# A minibinder against ribonuclease VapC

The target was ribonuclease VapC from the Asgard group.

Target sequence: MIFLDTTLLVDILRKDRVAISWLNDLEEQALYTSEINVFELYTGLFRVSQGSTTKRKKRALELEQLLSRMEVLTFDRNAAIESAKILSLLMSRGEPIGTRDIMIAGVALSTGITQLVTRNIQEFQRIPGIRVDSY

Starting binder sequence: QSYSREELEALSAQELVDLFREMLRRKGIDPDRFDLSPDNPEGVFEAGEYAMENAMLTGEDFALMVAMMRRFFQ

Backbone model:
Amino acid sequence: MIFLDTTLLVDILRKDRVAISWLNDLEEQALYTSEINVFELYTGLFRVSQGSTTKRKKRALELEQLLSRMEVLTFDRNAAIESAKILSLLMSRGEPIGTRDIMIAGVALSTGITQLVTRNIQEFQRIPGIRVDSY
Amino acid sequence: QSYSREELEALSAQELVDLFREMLRRKGIDPDRFDLSPDNPEGVFEAGEYAMENAMLTGEDFALMVAMMRRFFQ
Repeated sequence: MIFLDTTLLVDILRKDRVAISWLNDLEEQALYTSEINVFELYTGLFRVSQGSTTKRKKRALELEQLLSRMEVLTFDRNAAIESAKILSLLMSRGEPIGTRDIMIAGVALSTGITQLVTRNIQEFQRIPGIRVDSY
Repeated sequence: QSYSREELEALSAQELVDLFREMLRRKGIDPDRFDLSPDNPEGVFEAGEYAMENAMLTGEDFALMVAMMRRFFQ
């Protein structure tokens, strides 16, 4: 079980050869992301497709085709409880990280996923119980 | 009341915006701070990013926000 952060998915959508090769090497793995990540992907997609209905439709189709290769997890009550534990610990250490990163980690850990792939290594390395891989 | 992805996709754009306004109010966010209309995706995206940074969102809130975004890309 591997959680794919937004940074990897953006690079795949941008046709980055390293990111695509990394994903193809994982095809026998159970792949996950979250609705938090989907929201970020659509936000970015809107900004880069400004003013063109045709570009928007094409890019949205590509995004949904990518998402069909993975399970999109929700931020439920168990994820919120796990996020609160992470936040409390990091605040007690004086090591705050962004609310987004805590919520994503909460989804992964509450689901039992301990491996996460991202370019945002330093932020996620502070979260106990997560093995962070980069591509 | 929770909605499935299929139920959210069946709603009109105005119905989705109305649900989003209600969600913002429940989080203590004044929806009139944003230009929320079915044909203004920029205002909706701004409000969604604000809510994510300033409120505790649920899976139902994210499902609603994703449904709205998919609507703008259809």

All structures and binding outcomes here were predicted by computer, and none was measured.

## Binder helices 3 and 4

The first mutant combined R5->I, E42->D and F73->R, and their predicted effect on binding was detrimental. Binder R5 had made no steady contact, E42 had rested on target F46, and F73 had nestled among target Y42, L45, F46, R56 and A60. The mutant could not be docked reliably. Putting a charge into that largely nonpolar pocket may have hurt, but no swap could be blamed individually.

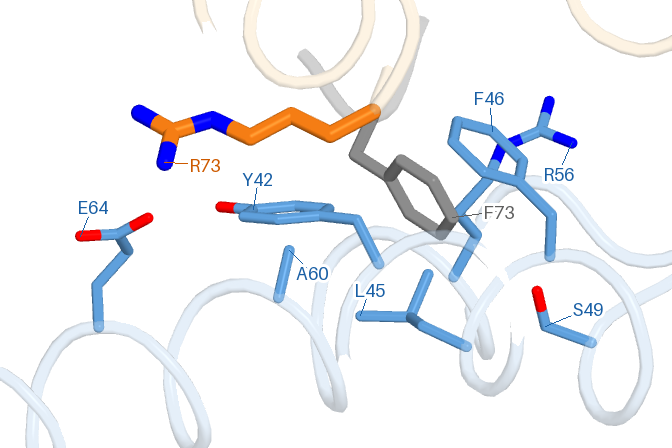
The F73->R swap near target Y42, L45, F46 and R56, with the old side chain in gray, the new one in orange and target residues in blue. Throughout, dashed lines are the polar contacts of just the one model drawn; the discussion ignores those that don't recur across predictions.

Together, F62->M, M65->H and R70->V pushed predicted binding downward. All lay in binder helix 4, where F62 had touched target E35, I36 and M103, M65 had covered F39, and R70 had leaned on Y42 while forming a salt bridge with E64. Valine could not preserve that charge pair, but with no dependable model of the complex, the cause stayed open.

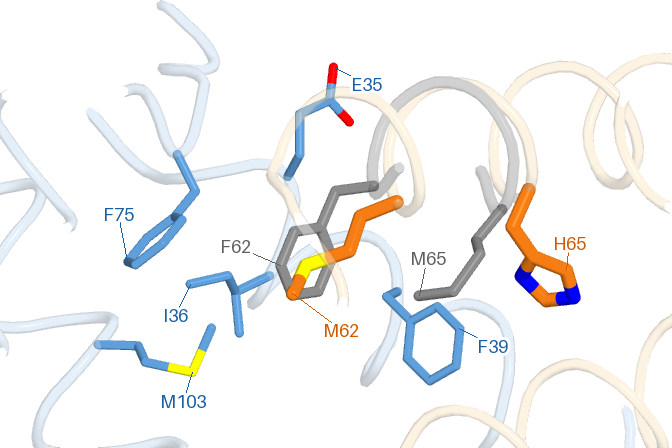
The F62->M and M65->H swaps near target E35, I36, F39, F75 and M103.

The computed binding call for E49->L was no change. In binder helix 3, the glutamate had formed a salt bridge with target R47, whereas leucine only grazed F39 and R47. That bridge apparently added little at this stage, perhaps because exposed charges are also well satisfied by water.

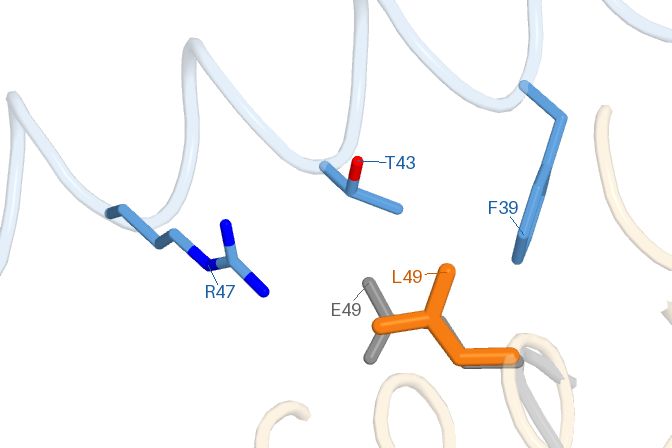
The E49->L swap near target F39, T43 and R47.

The mutant carrying F73->L matched the starting design in predicted binding. Leucine reached the same target residues as phenylalanine: Y42, L45, F46, R56 and A60. Target F46 also picked up binder F72 and lost binder E42. The pocket did not seem to require an aromatic ring.

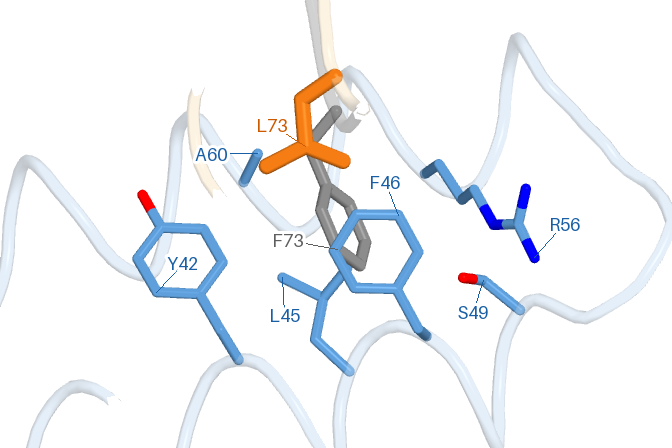
The F73->L swap near target Y42, L45, F46, R56 and A60.

The effect of P41->R on modelled binding was unfavorable. The proline, in binder helix 3, had lain against target F46, and with arginine no trustworthy placement emerged. A long, charged side chain may have suited that aromatic surface poorly, or the helix may have depended on proline's rigidity.

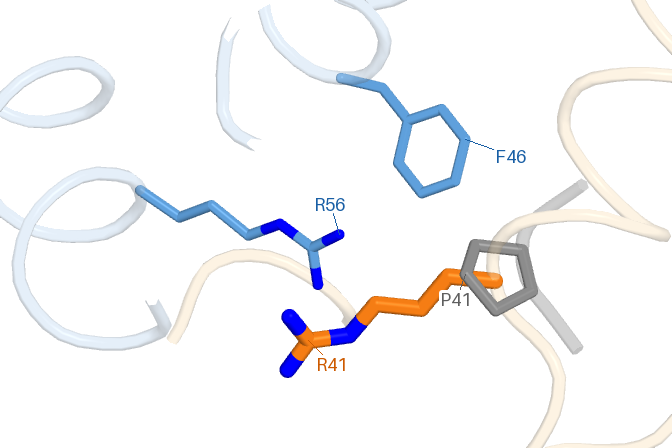
The P41->R swap near target F46 and R56.

Basically, F62->Y moved predicted binding nowhere. Tyrosine kept the contacts with target E35 and I36 and traded M103 for F39. The site seemed able to accommodate an added hydroxyl while the ring remained.

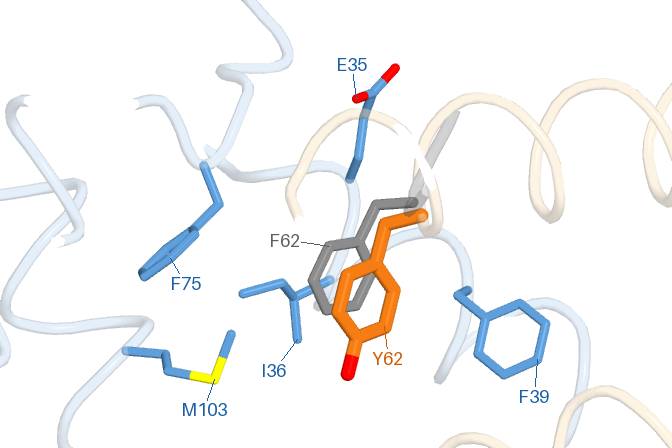
The F62->Y swap near target E35, I36, F39 and M103.

For E42->L, the predicted verdict was a tie. Leucine lay against target F46 as glutamate had, while binder V66 lost touch with target F39. A more hydrophobic partner for F46 brought no net benefit, so the starting sequence remained the best design so far.

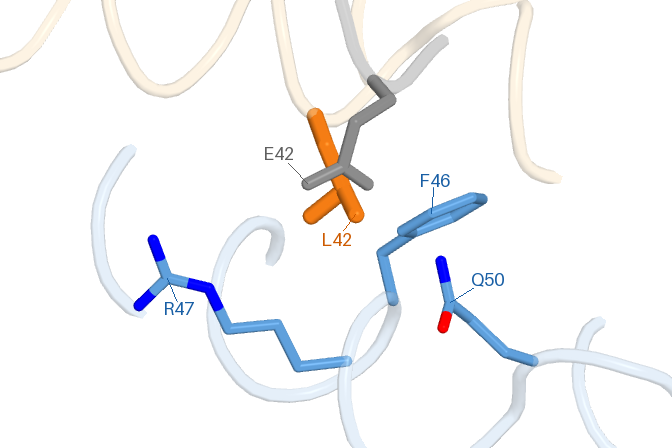
The E42->L swap near target F46, R47 and Q50.

## The target's aromatic face and its borders

The binder carrying F45->G far outperformed the starting design in predicted binding. The phenylalanine in helix 3 had only brushed target F46, and glycine only brushed F39 and T43. The telling changes lay elsewhere: binder R5 formed a salt bridge with target E35, V66 reached E35, and M69 reached F46, although E42 left F46. Removing a bulky ring probably let the binder settle more closely. This mutant became the best design so far.

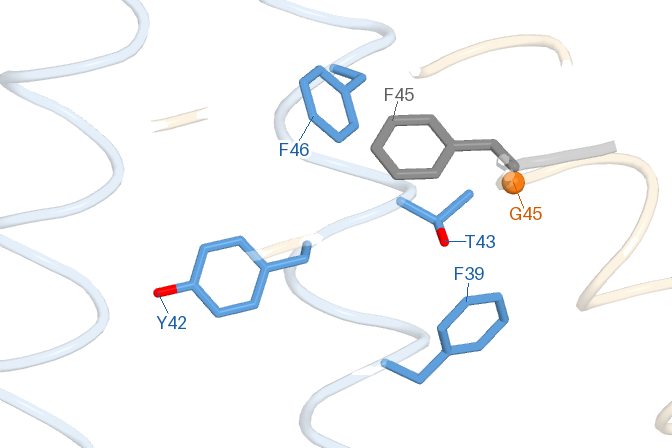
The F45->G swap near target F39, Y42, T43 and F46.

The predicted effect of L57->W on binding was severely detrimental. The leucine, in the loop before binder helix 4, had only skimmed target F75, and the mutant had no reliable bound position. So light a contact did not explain the loss, though tryptophan may have distorted the loop.

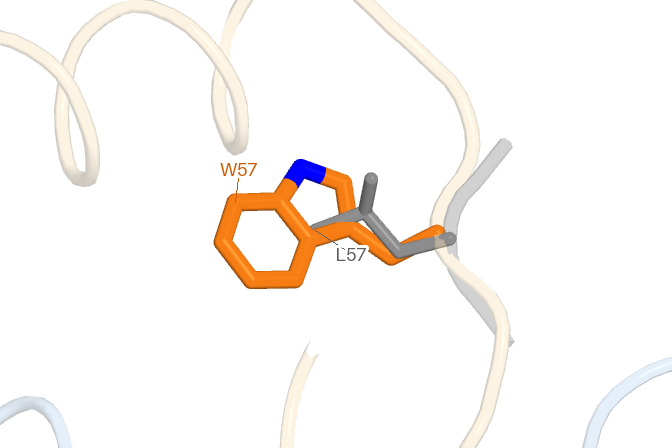
The L57->W swap, with no target residue close enough to be drawn.

Basically, M69->A pushed computed binding upward. In binder helix 4, methionine had touched target F39, Y42, T43 and F46, while alanine kept only F39 and Y42. Lost contacts need not mean a poorer fit: a methyl group may have let the helix lie more comfortably against these large rings. The swap was kept alongside G45.

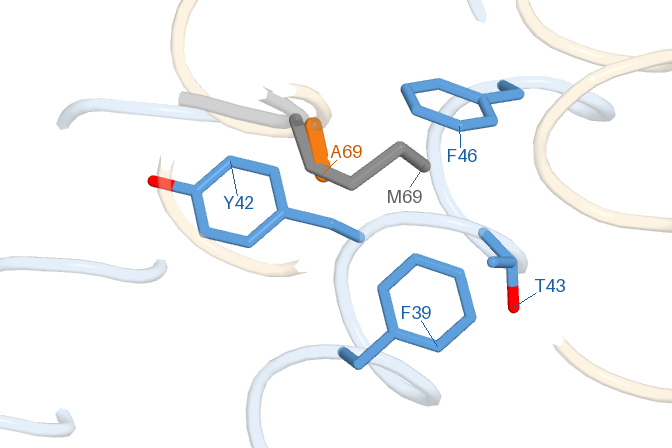
The M69->A swap near target F39, Y42, T43 and F46.

The predicted binding call for V66->S was a large loss. Binder V66 had fitted against target E35, V38 and F39, and the serine mutant could not be placed with confidence. Serine probably gave up snug nonpolar packing and brought a hydroxyl into a sheltered spot, where losing its water would be costly.

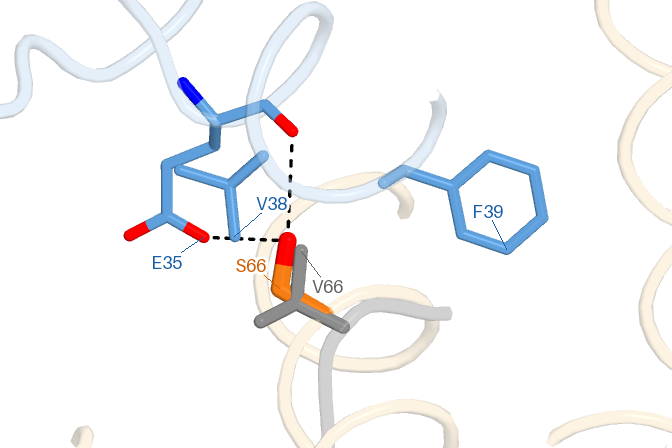
The V66->S swap near target E35, V38 and F39.

The mutant with F72->L outperformed the best design so far in modelled binding. Near the end of binder helix 4, phenylalanine had pressed on target F46, whereas leucine made only glancing contact with F46 and R56. The contacts alone did not explain the gain, though reduced crowding was plausible. L72 was carried forward.

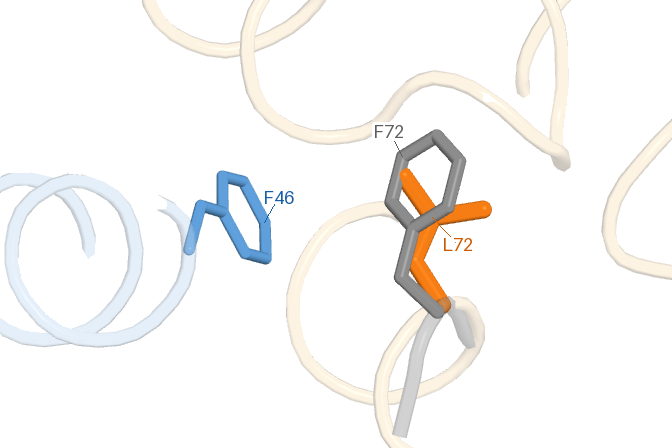
The F72->L swap near target F46.

The joint effect of E49->L, A63->H and A69->W on predicted binding was strongly unfavorable, and no credible complex emerged. Binder E49 had by then hydrogen-bonded to target T43 as well as pairing with R47, A63 had grazed E35, and A69 had sat against F39 and Y42. Tryptophan was a natural suspect, since shrinking position 69 had helped, but it was never tried alone.

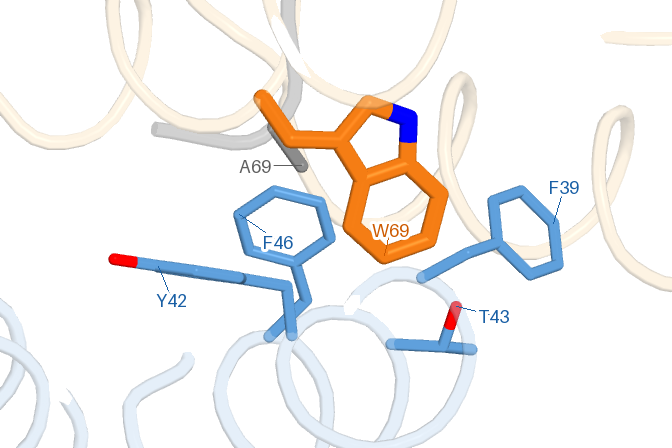
The A69->W swap near target F39, Y42, T43 and F46.

## Around target E35, I36 and R100

Basically, A63->T left predicted binding where it was. In binder helix 4, threonine turned alanine's faint contact with target E35 into a hydrogen bond. The bond may only have replaced those both groups could make with water, and the swap was not kept.

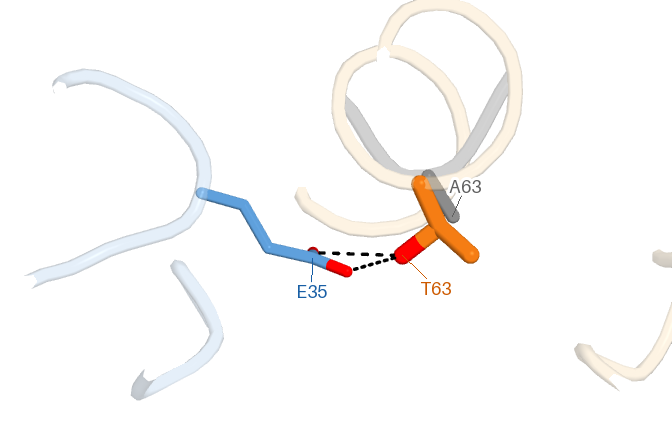
The A63->T swap near target E35.

For F62->E, the computed result was a steep loss of binding. Phenylalanine had lain against target I36, F75 and M103. Glutamate kept I36 and F75, lost M103, touched E35 and hydrogen-bonded to the F75 backbone, while binder E42 regained target F46. Those additions probably could not pay for placing a negative charge in a nonpolar patch beside the acidic E35.

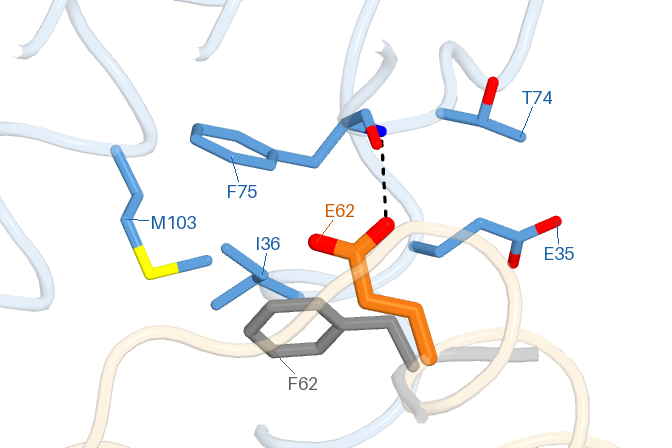
The F62->E swap near target E35, I36, F75 and M103.

The binder carrying E53->D surpassed the best design so far in predicted binding. The glutamate in helix 3 had just brushed target T99, but aspartate formed a salt bridge with R100. Binder E49 and M52 also came to rest against R100, with E49 forming its own salt bridge. The shorter side chain apparently held the same charge in a better place, and D53 was retained.

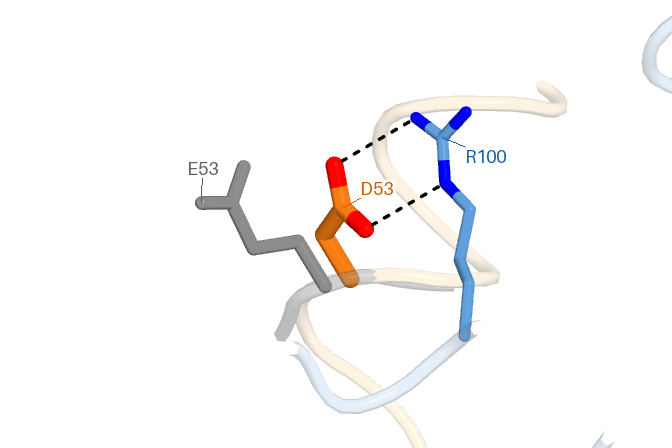
The E53->D swap near target R100.

## Both ends of the interface

The combined effect of E42->V, F62->I and F73->A on predicted binding was favorable. Binder V42 exchanged a hydrogen bond to target Q50 for packing against F46, R47 and Q50. I62 kept E35, I36 and F75 but lost M103, and A73 retained only Y42 and F46 from its pocket. Meanwhile, binder A69 reached target F46, the L72 backbone hydrogen-bonded to R56, and E49 lost its hydrogen bond to T43. Smaller side chains may again have allowed a closer approach, though the credit could not be divided. All three swaps were kept.

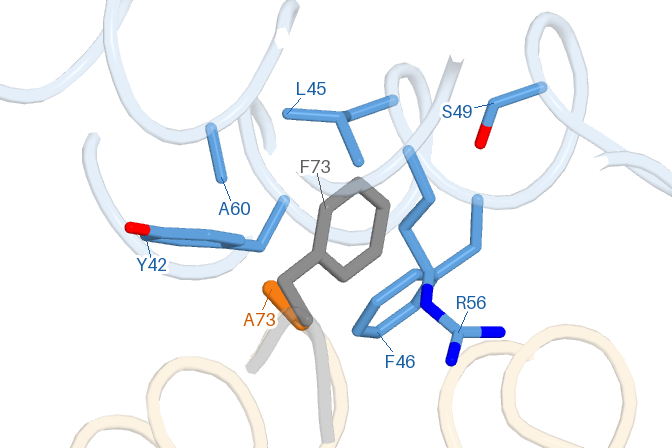
The F73->A swap near target Y42, L45, F46, R56 and A60.

Basically, M52->L shifted modelled binding neither way. In binder helix 3, leucine kept methionine's contacts with target F39 and R100 and added I36, while binder E49 recovered its hydrogen bond to T43. Either nonpolar side chain seemed adequate, and methionine stayed.

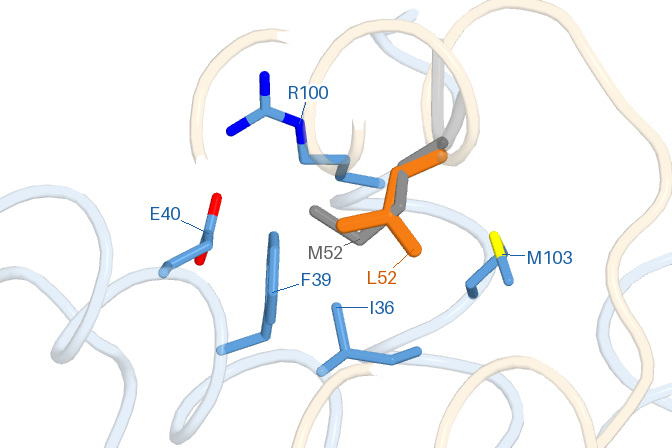
The M52->L swap near target I36, F39, R100 and M103.

## What this target wants from a binder

The best design overall carried E42->V, F45->G, E53->D, F62->I, M69->A, F72->L and F73->A. It was predicted to bind far better than the starting design, with a confidently modelled interface.

Final binder sequence: QSYSREELEALSAQELVDLFREMLRRKGIDPDRFDLSPDNPVGVGEAGEYAMDNAMLTGEDIALMVAMARRLAQ

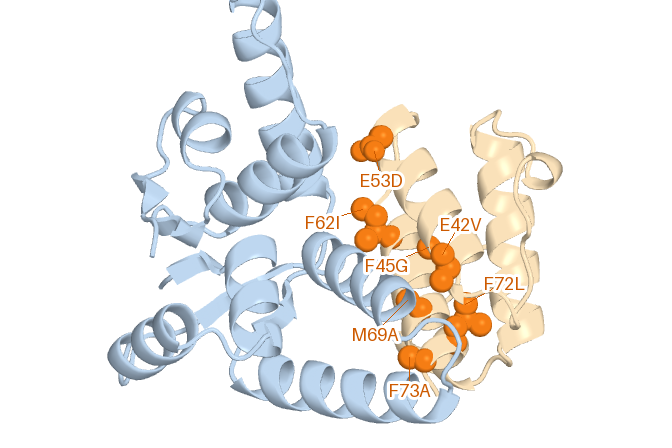
The final complex, with the target in pale blue, the binder in pale orange and side chains that differ from the start as orange spheres.

The predictions favored a compact, nonpolar surface against the target's F39, Y42 and F46. Binder P41, V42, M52, M65, A69, L72 and A73 covered these rings. Smaller residues helped on their own at binder positions 45, 69 and 72. Toward target E35, I36 and F75, the models preferred valine over serine at binder position 66 and an uncharged, largely hydrophobic residue at 62, while the G59 backbone hydrogen-bonded to that of F75.

Complementary charges surrounded this core. Binder D53 and E49 paired with target R100, E49 also with R47, R5 with E35, and R70 with E64. Of these, aspartate at 53 had the clearest support from a single swap.

The predictions argued against arginine at binder position 41, tryptophan at 57, glutamate at 62 and serine at 66. Bulk at 69 and charge at 73 were also suspect, although tryptophan and arginine were tried there only in combinations. Overall, close fit and well-placed charges appeared to matter more than simply adding contacts.